The target was the divalent-cation tolerance protein CutA from Alphaproteobacteria.

Target sequence: MSYFLVYVTTSSEYEATNIAEVVVKGRQAACANILGKSTSIYNWEGELKTETETVLLLKTTTEKLDPLIKRLKQIHSYECPCIIALGIQQGNADFLNWIAKEVS

Starting nanobody, numbered sequentially along the chain: QVQLQESGGGLVQAGGSLRLSCAGSGRISSASAMAWFRQAPGKEREFVSSITTRYGFTVYRDSVKGRFTIARDNAANAVYLQMNSLKPEDTAVYYCAARRGGRPHYYWGQGTQVTVSS

Folding the sequences together gives this model.
Amino acid sequence: MSYFLVYVTTSSEYEATNIAEVVVKGRQAACANILGKSTSIYNWEGELKTETETVLLLKTTTEKLDPLIKRLKQIHSYECPCIIALGIQQGNADFLNWIAKEVS
Amino acid sequence: QVQLQESGGGLVQAGGSLRLSCAGSGRISSASAMAWFRQAPGKEREFVSSITTRYGFTVYRDSVKGRFTIARDNAANAVYLQMNSLKPEDTAVYYCAARRGGRPHYYWGQGTQVTVSS
Repeated sequence: MSYFLVYVTTSSEYEATNIAEVVVKGRQAACANILGKSTSIYNWEGELKTETETVLLLKTTTEKLDPLIKRLKQIHSYECPCIIALGIQQGNADFLNWIAKEVS
Repeated sequence: QVQLQESGGGLVQAGGSLRLSCAGSGRISSASAMAWFRQAPGKEREFVSSITTRYGFTVYRDSVKGRFTIARDNAANAVYLQMNSLKPEDTAVYYCAARRGGRPHYYWGQGTQVTVSS
């Protein structure tokens, strides 16, 4: 069983909260952490932009990763949202088992 | 490029209702999300509500949840904000906004004034 931390940026804390509720209730993720405001710097139409985003962290399993990403794309306000999965190499076994039970 | 025009603002007594409309000069179905923001004098522009184009997922700021409803009408090329149980603190210029691409950037309308009297 492999586990994933999924990094998502959203346009606001309101969006992050609503997304988190949907994917946790739908059992695509076991839990969510919302880290508040972050500063995003990027080029857009030839100009350097600075904007505020909200970071959303989700925890899930290999089996639920594809369903989670699919659901996130359906409800995210961006056309091409940042949704990236980081493999968890090790951790507290009791917590990892809890993740698997919550998304099963 | 989408150009946006708001309408439906005005003066209303507390407890009353207004419906704001936002019409696009281009097809609003090409935006990934539509949103409403508001700005009171001397304050920063703040998020009110958004709706995604593809699946209609809605988001509300906490202070308007249960009172405001955002909806799209693709046939009319429009997005609406139904505002019920209005309070004096809802007084602001309301802006329609469209999001395109994968970044948080918005394209803005001109704004419509909403004034809620006690």

Every structure and effect on binding described here came from computation rather than experiment.

## Variant 1: G102T and H105Y

Versus the parent sequence, the G102T and H105Y variant was predicted to bind about equally well. In the binder's CDR3, threonine settled against target Cys80, which glycine had only grazed. Tyr105 kept the histidine's contact with target Trp44 and also reached Lys49. The added bulk brought no net benefit, and neither edit was kept.

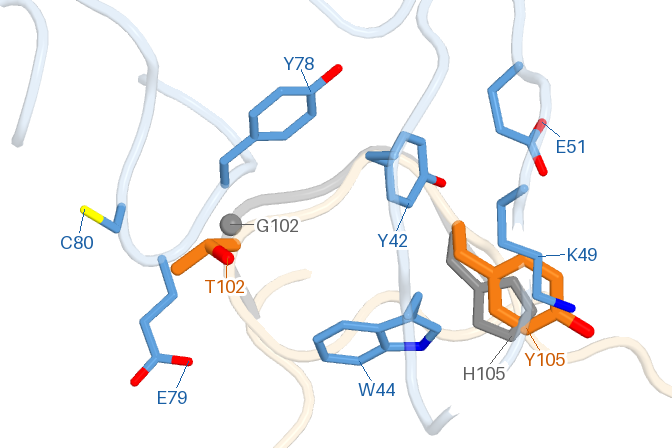
G102T and H105Y near target Trp44, Lys49 and Cys80, with old side chains in gray, new ones in orange and target residues in blue. Only one of the repeated predictions is pictured each time, with dashes for its possible hydrogen bonds; the discussion ignores those that don't recur across predictions.

## Variant 2: R103F

Predicted affinity following R103F, also in CDR3, was roughly maintained. Binder Arg103 had lain against Tyr42 and Trp44 on the target's strands and formed a salt bridge with Glu53. Phenylalanine kept the aromatic contacts without the bridge, suggesting that the charge pair was dispensable here. The edit was not retained.

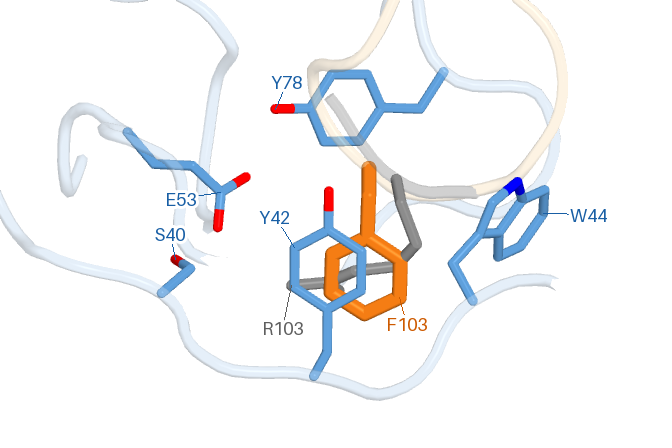
R103F with target Tyr42, Trp44 and Glu53.

## Variant 3: R100G

The R100G variant was modelled to bind about as strongly as the parent sequence. Both arginine and glycine at this CDR3 position only brushed target Trp44, so the side chain probably contributed little. Binder Tyr107 lost its hydrogen bond to target Glu45 without evident cost. Arg100 stayed.

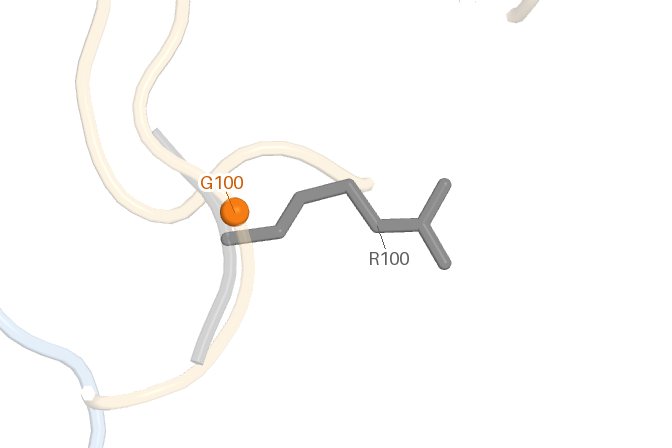
R100G, with no target residue close enough to be drawn.

## Variant 4: P104K

P104K, in CDR3, improved predicted binding and was carried forward. Proline had rested against target Tyr42, Glu51, Glu53 and Tyr78. Lysine touched Ser11 and Tyr78 and hydrogen bonded to the target backbone at Ser11 and Thr52. Its long, amine-tipped side chain may have suited this polar, acidic patch, even though binder Gly101 and Tyr107 lost hydrogen bonds to target Glu79 and Glu45, respectively.

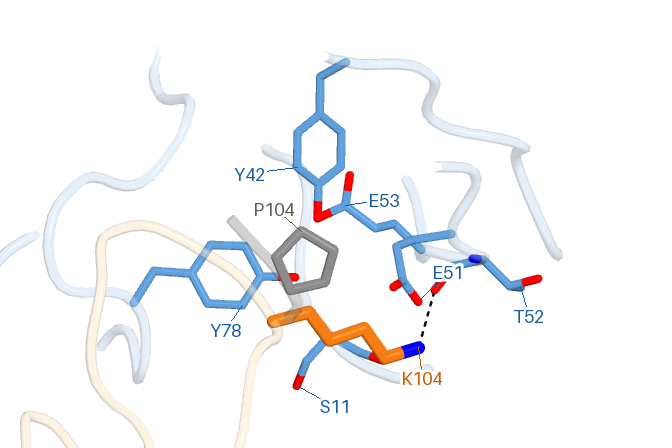
P104K with target Ser11, Glu51, Thr52, Glu53 and Tyr78.

## Variant 5: Y55S

Computed affinity increased following Y55S in CDR2, and the edit joined the parent sequence. Tyrosine had simply leaned on Gln74, in a target helix. Serine kept that contact and added a hydrogen bond to the Gln74 backbone, probably because its short side chain held a hydroxyl at a suitable distance.

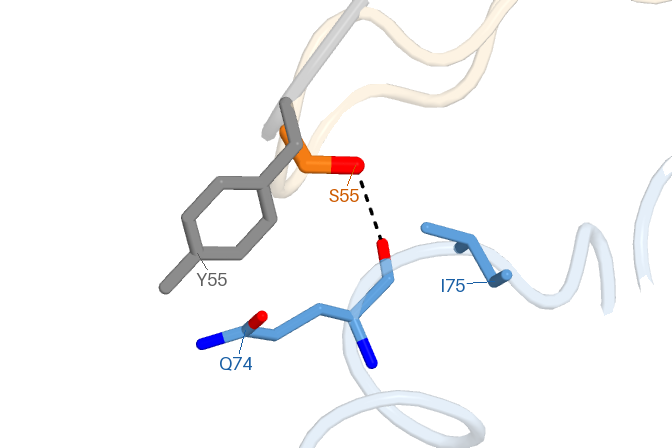
Y55S with target Gln74 and Ile75.

## Variant 6: R103F and K104P

The variant combining R103F and K104P was expected to bind less strongly than the parent sequence. Binder residue 103 contacted target Tyr42 either way. Lys104, whose steady contact in the updated parent was with target Glu51, gave way to a proline that also touched Ser11, Tyr42, Glu53 and Tyr78. Binder Arg99 and His105 even gained hydrogen bonds, so the contacts did not explain the decline. Both edits were dropped.

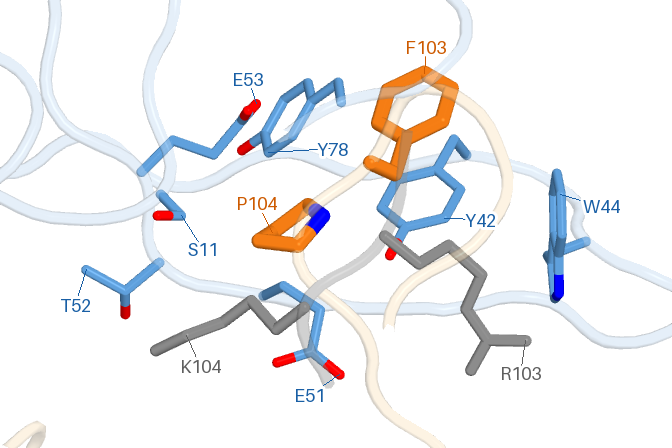
R103F and K104P with target Ser11, Tyr42, Glu51, Glu53 and Tyr78.

## Variant 7: T52R

Versus the parent sequence, T52R in CDR2 was predicted to bind worse. Arginine preserved the threonine's contact with Ser77 in a target loop and added a hydrogen bond to the His76 backbone, but binder Lys104 lost touch with target Glu51. The longer side chain may have shifted the overall fit. Threonine was retained.

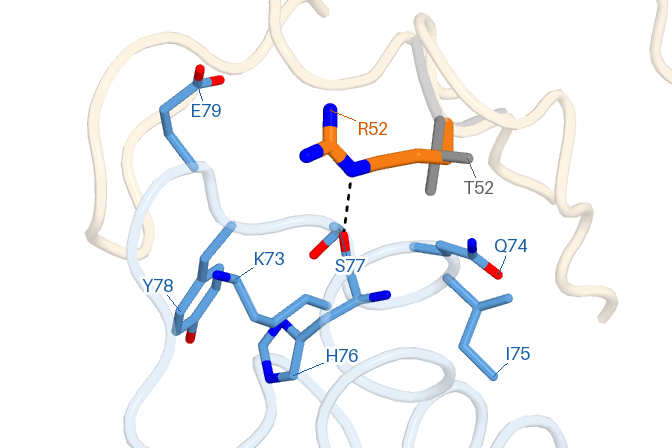
Binder edit T52R with target His76 and Ser77.

## Variant 8: S32G

Predicted affinity fell sharply following S32G in CDR1. Binder Ser32 had hydrogen bonded to the target backbone at Ser77 and Glu79, whereas glycine hardly reached either residue. Binder Gly101 also lost its backbone hydrogen bond to Glu79. The serine hydroxyl appeared to anchor the binder on this target loop, and the edit was discarded.

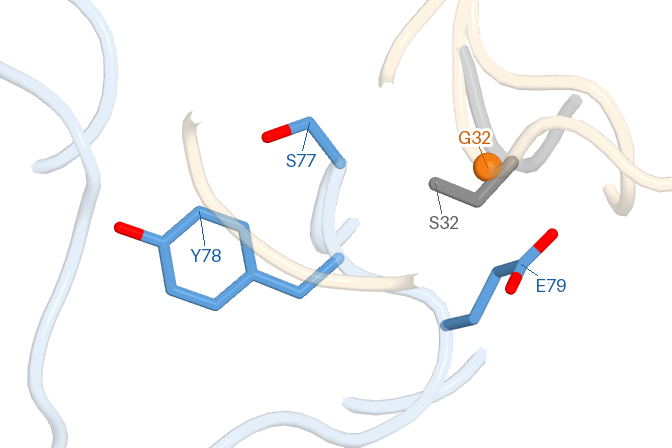
S32G with target Ser77, Tyr78 and Glu79.

## Variant 9: R103H

The R103H variant bound less strongly than the parent sequence in the prediction. Histidine lay against target Tyr42 as arginine had. Elsewhere, binder Arg99 gained a hydrogen bond to target Ser11, while Lys104 lost its contact with target Glu51. This exchange offered no clear explanation, and the parent sequence was unchanged.

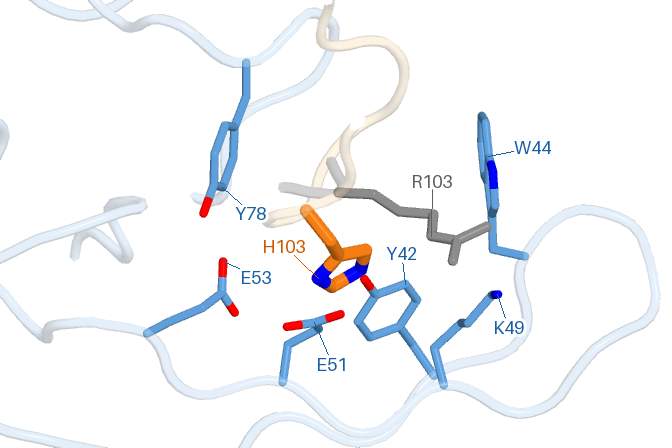
R103H with target Tyr42, Glu51 and Glu53.

## Variant 10: R100F and K104R

Together, R100F and K104R worsened modelled binding. Binder Phe100 found no stable partner, where arginine had skimmed target Glu79. Arg104 traded the lysine's contact with target Glu51 for Tyr42, Tyr78 and a salt bridge to Glu53, while binder Arg103 lost its hold on Tyr42. The adjacent arginines may have competed for that surface, but the edits could not be judged separately. Neither was kept.

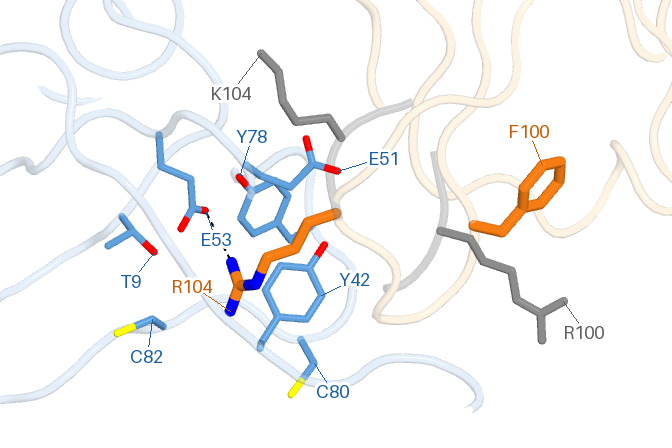
R100F and K104R with target Tyr42, Glu53 and Tyr78.

## Variant 11: K104P

Computed affinity decreased following K104P alone. Proline touched target Tyr42, Glu53 and Tyr78 in addition to the lysine's partner, Glu51, but had neither a charge nor a hydrogen bond donor to offer. Broader contact apparently did not compensate in this background, and this edit could by itself have accounted for the decline in variant 6. Lysine stayed.

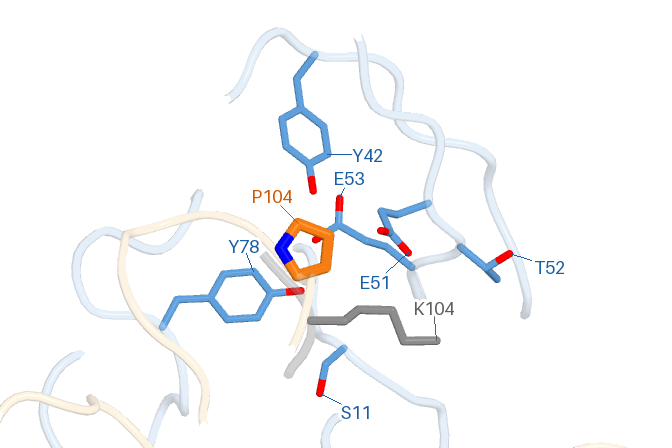
K104P with target Tyr42, Glu51, Glu53 and Tyr78.

## Variant 12: G101Y

The G101Y variant was predicted to bind less strongly than the parent sequence. This CDR3 glycine had hydrogen bonded through its backbone to target Glu79, whereas tyrosine merely rested against that residue. Binder Ala33, Asp62 and Lys104 also lost their respective contacts with target Ser77, Tyr14 and Glu51. Such scattered losses suggested that the ring had displaced the binder, and the edit was dropped.

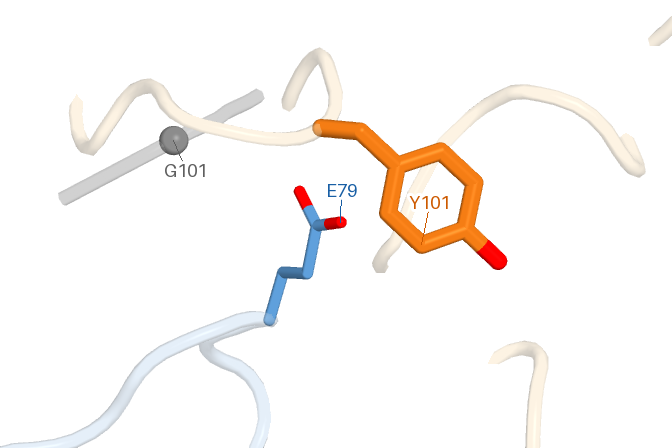
G101Y with target Glu79, the old binder laid onto the new pose.

## Variant 13: R99L and R103H

Versus the parent sequence, R99L with R103H was modelled to bind better, and both CDR3 edits were carried forward. Leu99 lay against target Ser77 and Tyr78, as arginine had, while His103 kept Tyr42 and hydrogen bonded to Glu53. New hydrogen bonds linked the binder backbone at Gly101 to target Cys80, and at Lys104 to target Glu53 and Tyr78.

Because R103H alone had lowered predicted affinity in the same parent, R99L made the difference, at least alongside histidine. A compact, uncharged leucine may have let CDR3 settle closer to the target.

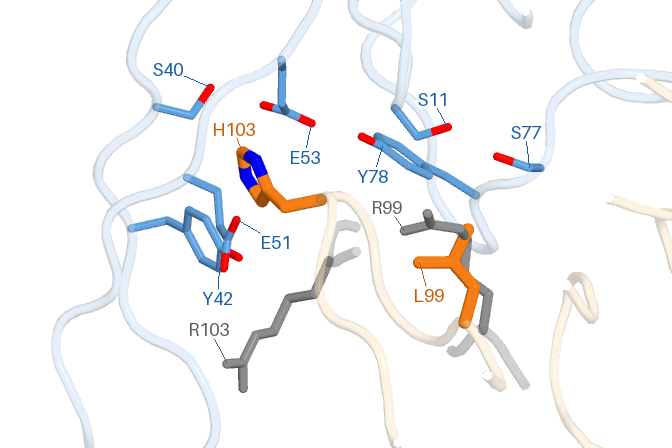
R99L and R103H with target Tyr42, Glu53, Ser77 and Tyr78.

## Variant 14: F57L

Predicted affinity decreased following F57L in CDR2. Phenylalanine had spanned Asn18, Val22 and Ile75 on the target's helices, but leucine reached only Ile75. Binder framework residue Arg61 also lost a hydrogen bond to target Tyr14. This partly hydrophobic patch seemed to need the breadth of the ring, so phenylalanine remained.

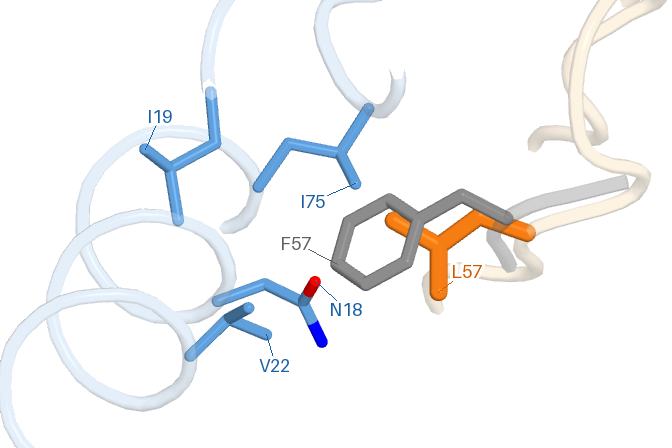
F57L with target Asn18, Val22 and Ile75.

## Variant 15: H105N

The H105N variant was expected to bind more strongly and became the parent sequence. Histidine had hydrogen bonded to target Trp44 and lain against Trp44 and Lys49. Asparagine hydrogen bonded to Tyr42 and Lys49 instead, while touching Tyr42 and Trp44, and binder His103 gained packing against target Glu53. A small amide able to both donate and accept hydrogen bonds probably matched these strand residues better than a ring.

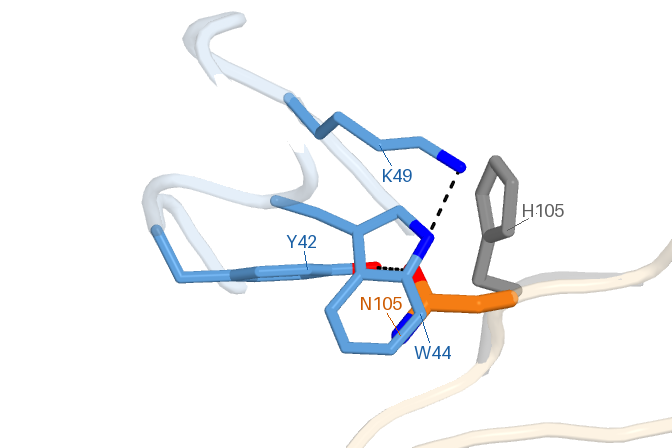
H105N with target Tyr42, Trp44 and Lys49.

## Variant 16: S32W

Versus the parent sequence, S32W was predicted to bind far worse. Tryptophan touched and hydrogen bonded to target Glu79, but gave up the serine's bonds to the Ser77 and Glu79 backbone and its contact with Tyr78. Binder Thr52 also came away from target Ser77. Like glycine, the large ring apparently could not replace a well-placed hydroxyl, and serine was kept.

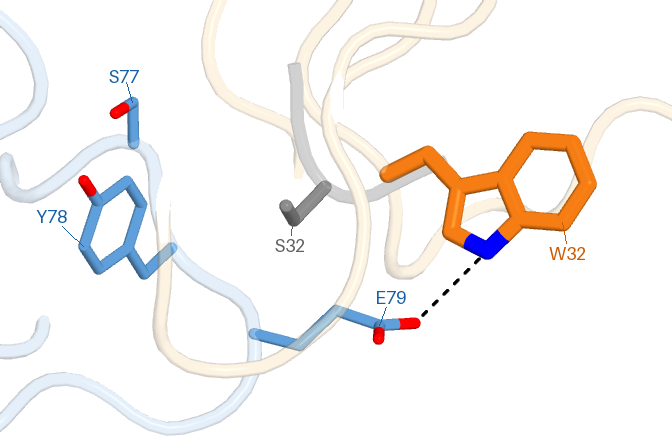
S32W with target Ser77, Tyr78 and Glu79.

## Variant 17: K104P

Computed affinity was roughly maintained following K104P in the updated parent sequence. Proline lay against target Glu51, Glu53 and Tyr78 but lacked the lysine's hydrogen bonds to Thr52, Glu53 and Tyr78, and binder His103 lost its hold on Glu53. The contacts did not explain why this was tolerated. The earlier advantage of lysine seemed to depend on its CDR3 neighbors, which had since changed. The edit was not adopted.

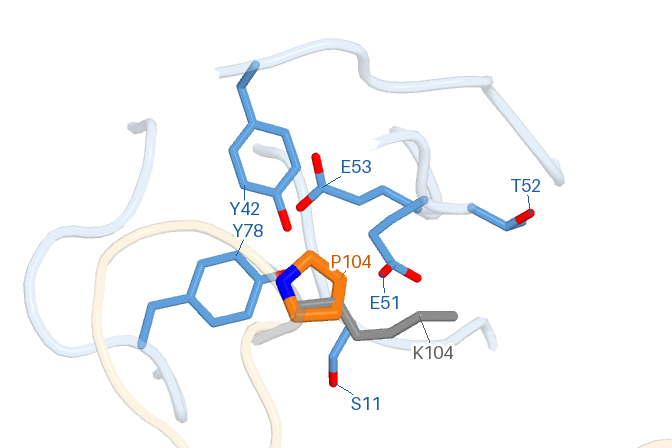
K104P with target Glu51, Thr52, Glu53 and Tyr78.

## Variant 18: S32G and R54I

The S32G and R54I variant was modelled to bind less strongly than the parent sequence. Gly32 again lacked the serine's hydrogen bonds to the target loop, although binder Ala33 gained a backbone bond to target Ser77. In CDR2, Ile54 made no lasting contact, where arginine had grazed target Lys73. The decline was consistent with the earlier cost of S32G, but R54I was never tested alone. Neither edit was kept.

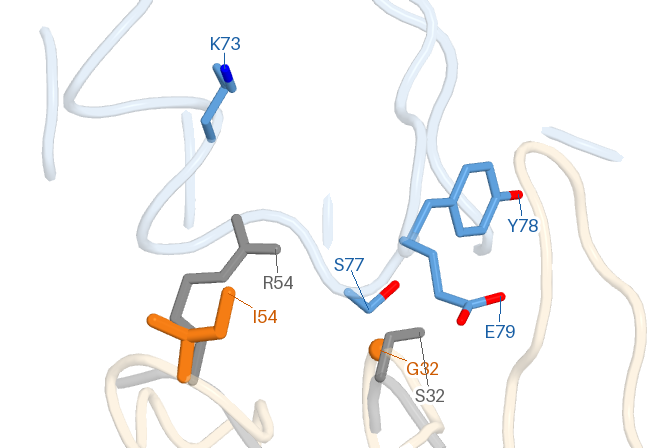
S32G and R54I with target Lys73, Ser77, Tyr78 and Glu79.

## The resulting design

The best design carried Y55S, R99L, R103H, P104K and H105N. It was predicted to bind far better than the starting nanobody, with a confidently modelled interface.

Final sequence: QVQLQESGGGLVQAGGSLRLSCAGSGRISSASAMAWFRQAPGKEREFVSSITTRSGFTVYRDSVKGRFTIARDNAANAVYLQMNSLKPEDTAVYYCAALRGGHKNYYWGQGTQVTVSS

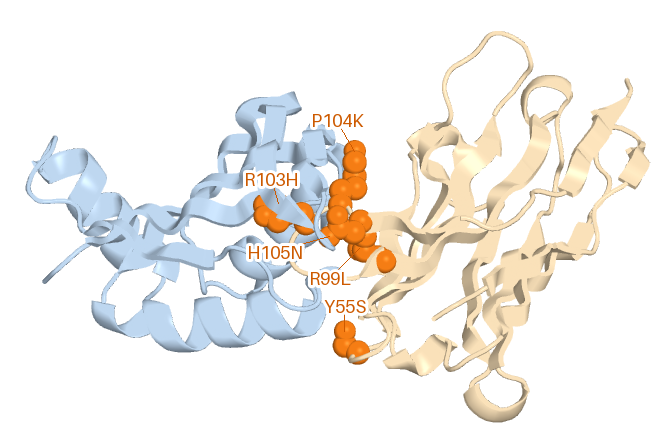
The final complex, with the target in pale blue, the binder in pale orange and side chains that differ from the start as orange spheres.

The predictions favored a binder that closely engaged the target loop from Ser77 to Cys80. That called for a small hydroxyl side chain at binder position 32 and glycine at 101, both hydrogen bonding to the target backbone, with compact threonine at 52 and leucine at 99 alongside. On the target's helices, they favored a broad aromatic ring at binder position 57 and serine at 55, with binder Phe47, Val59 and Arg61 remaining against target Tyr14.

On the target's strands, the preference was for polar partners: asparagine at binder position 105 for Tyr42 and Lys49, histidine at 103 for Glu53 when paired with Leu99, and lysine at 104, although proline matched it in the final background. The predictions disfavored removing or enlarging the serine at 32, adding bulk at 52 or 101, and shrinking the ring at 57. Extra contacts or a new salt bridge did not guarantee a predicted gain, particularly when contacts elsewhere were lost.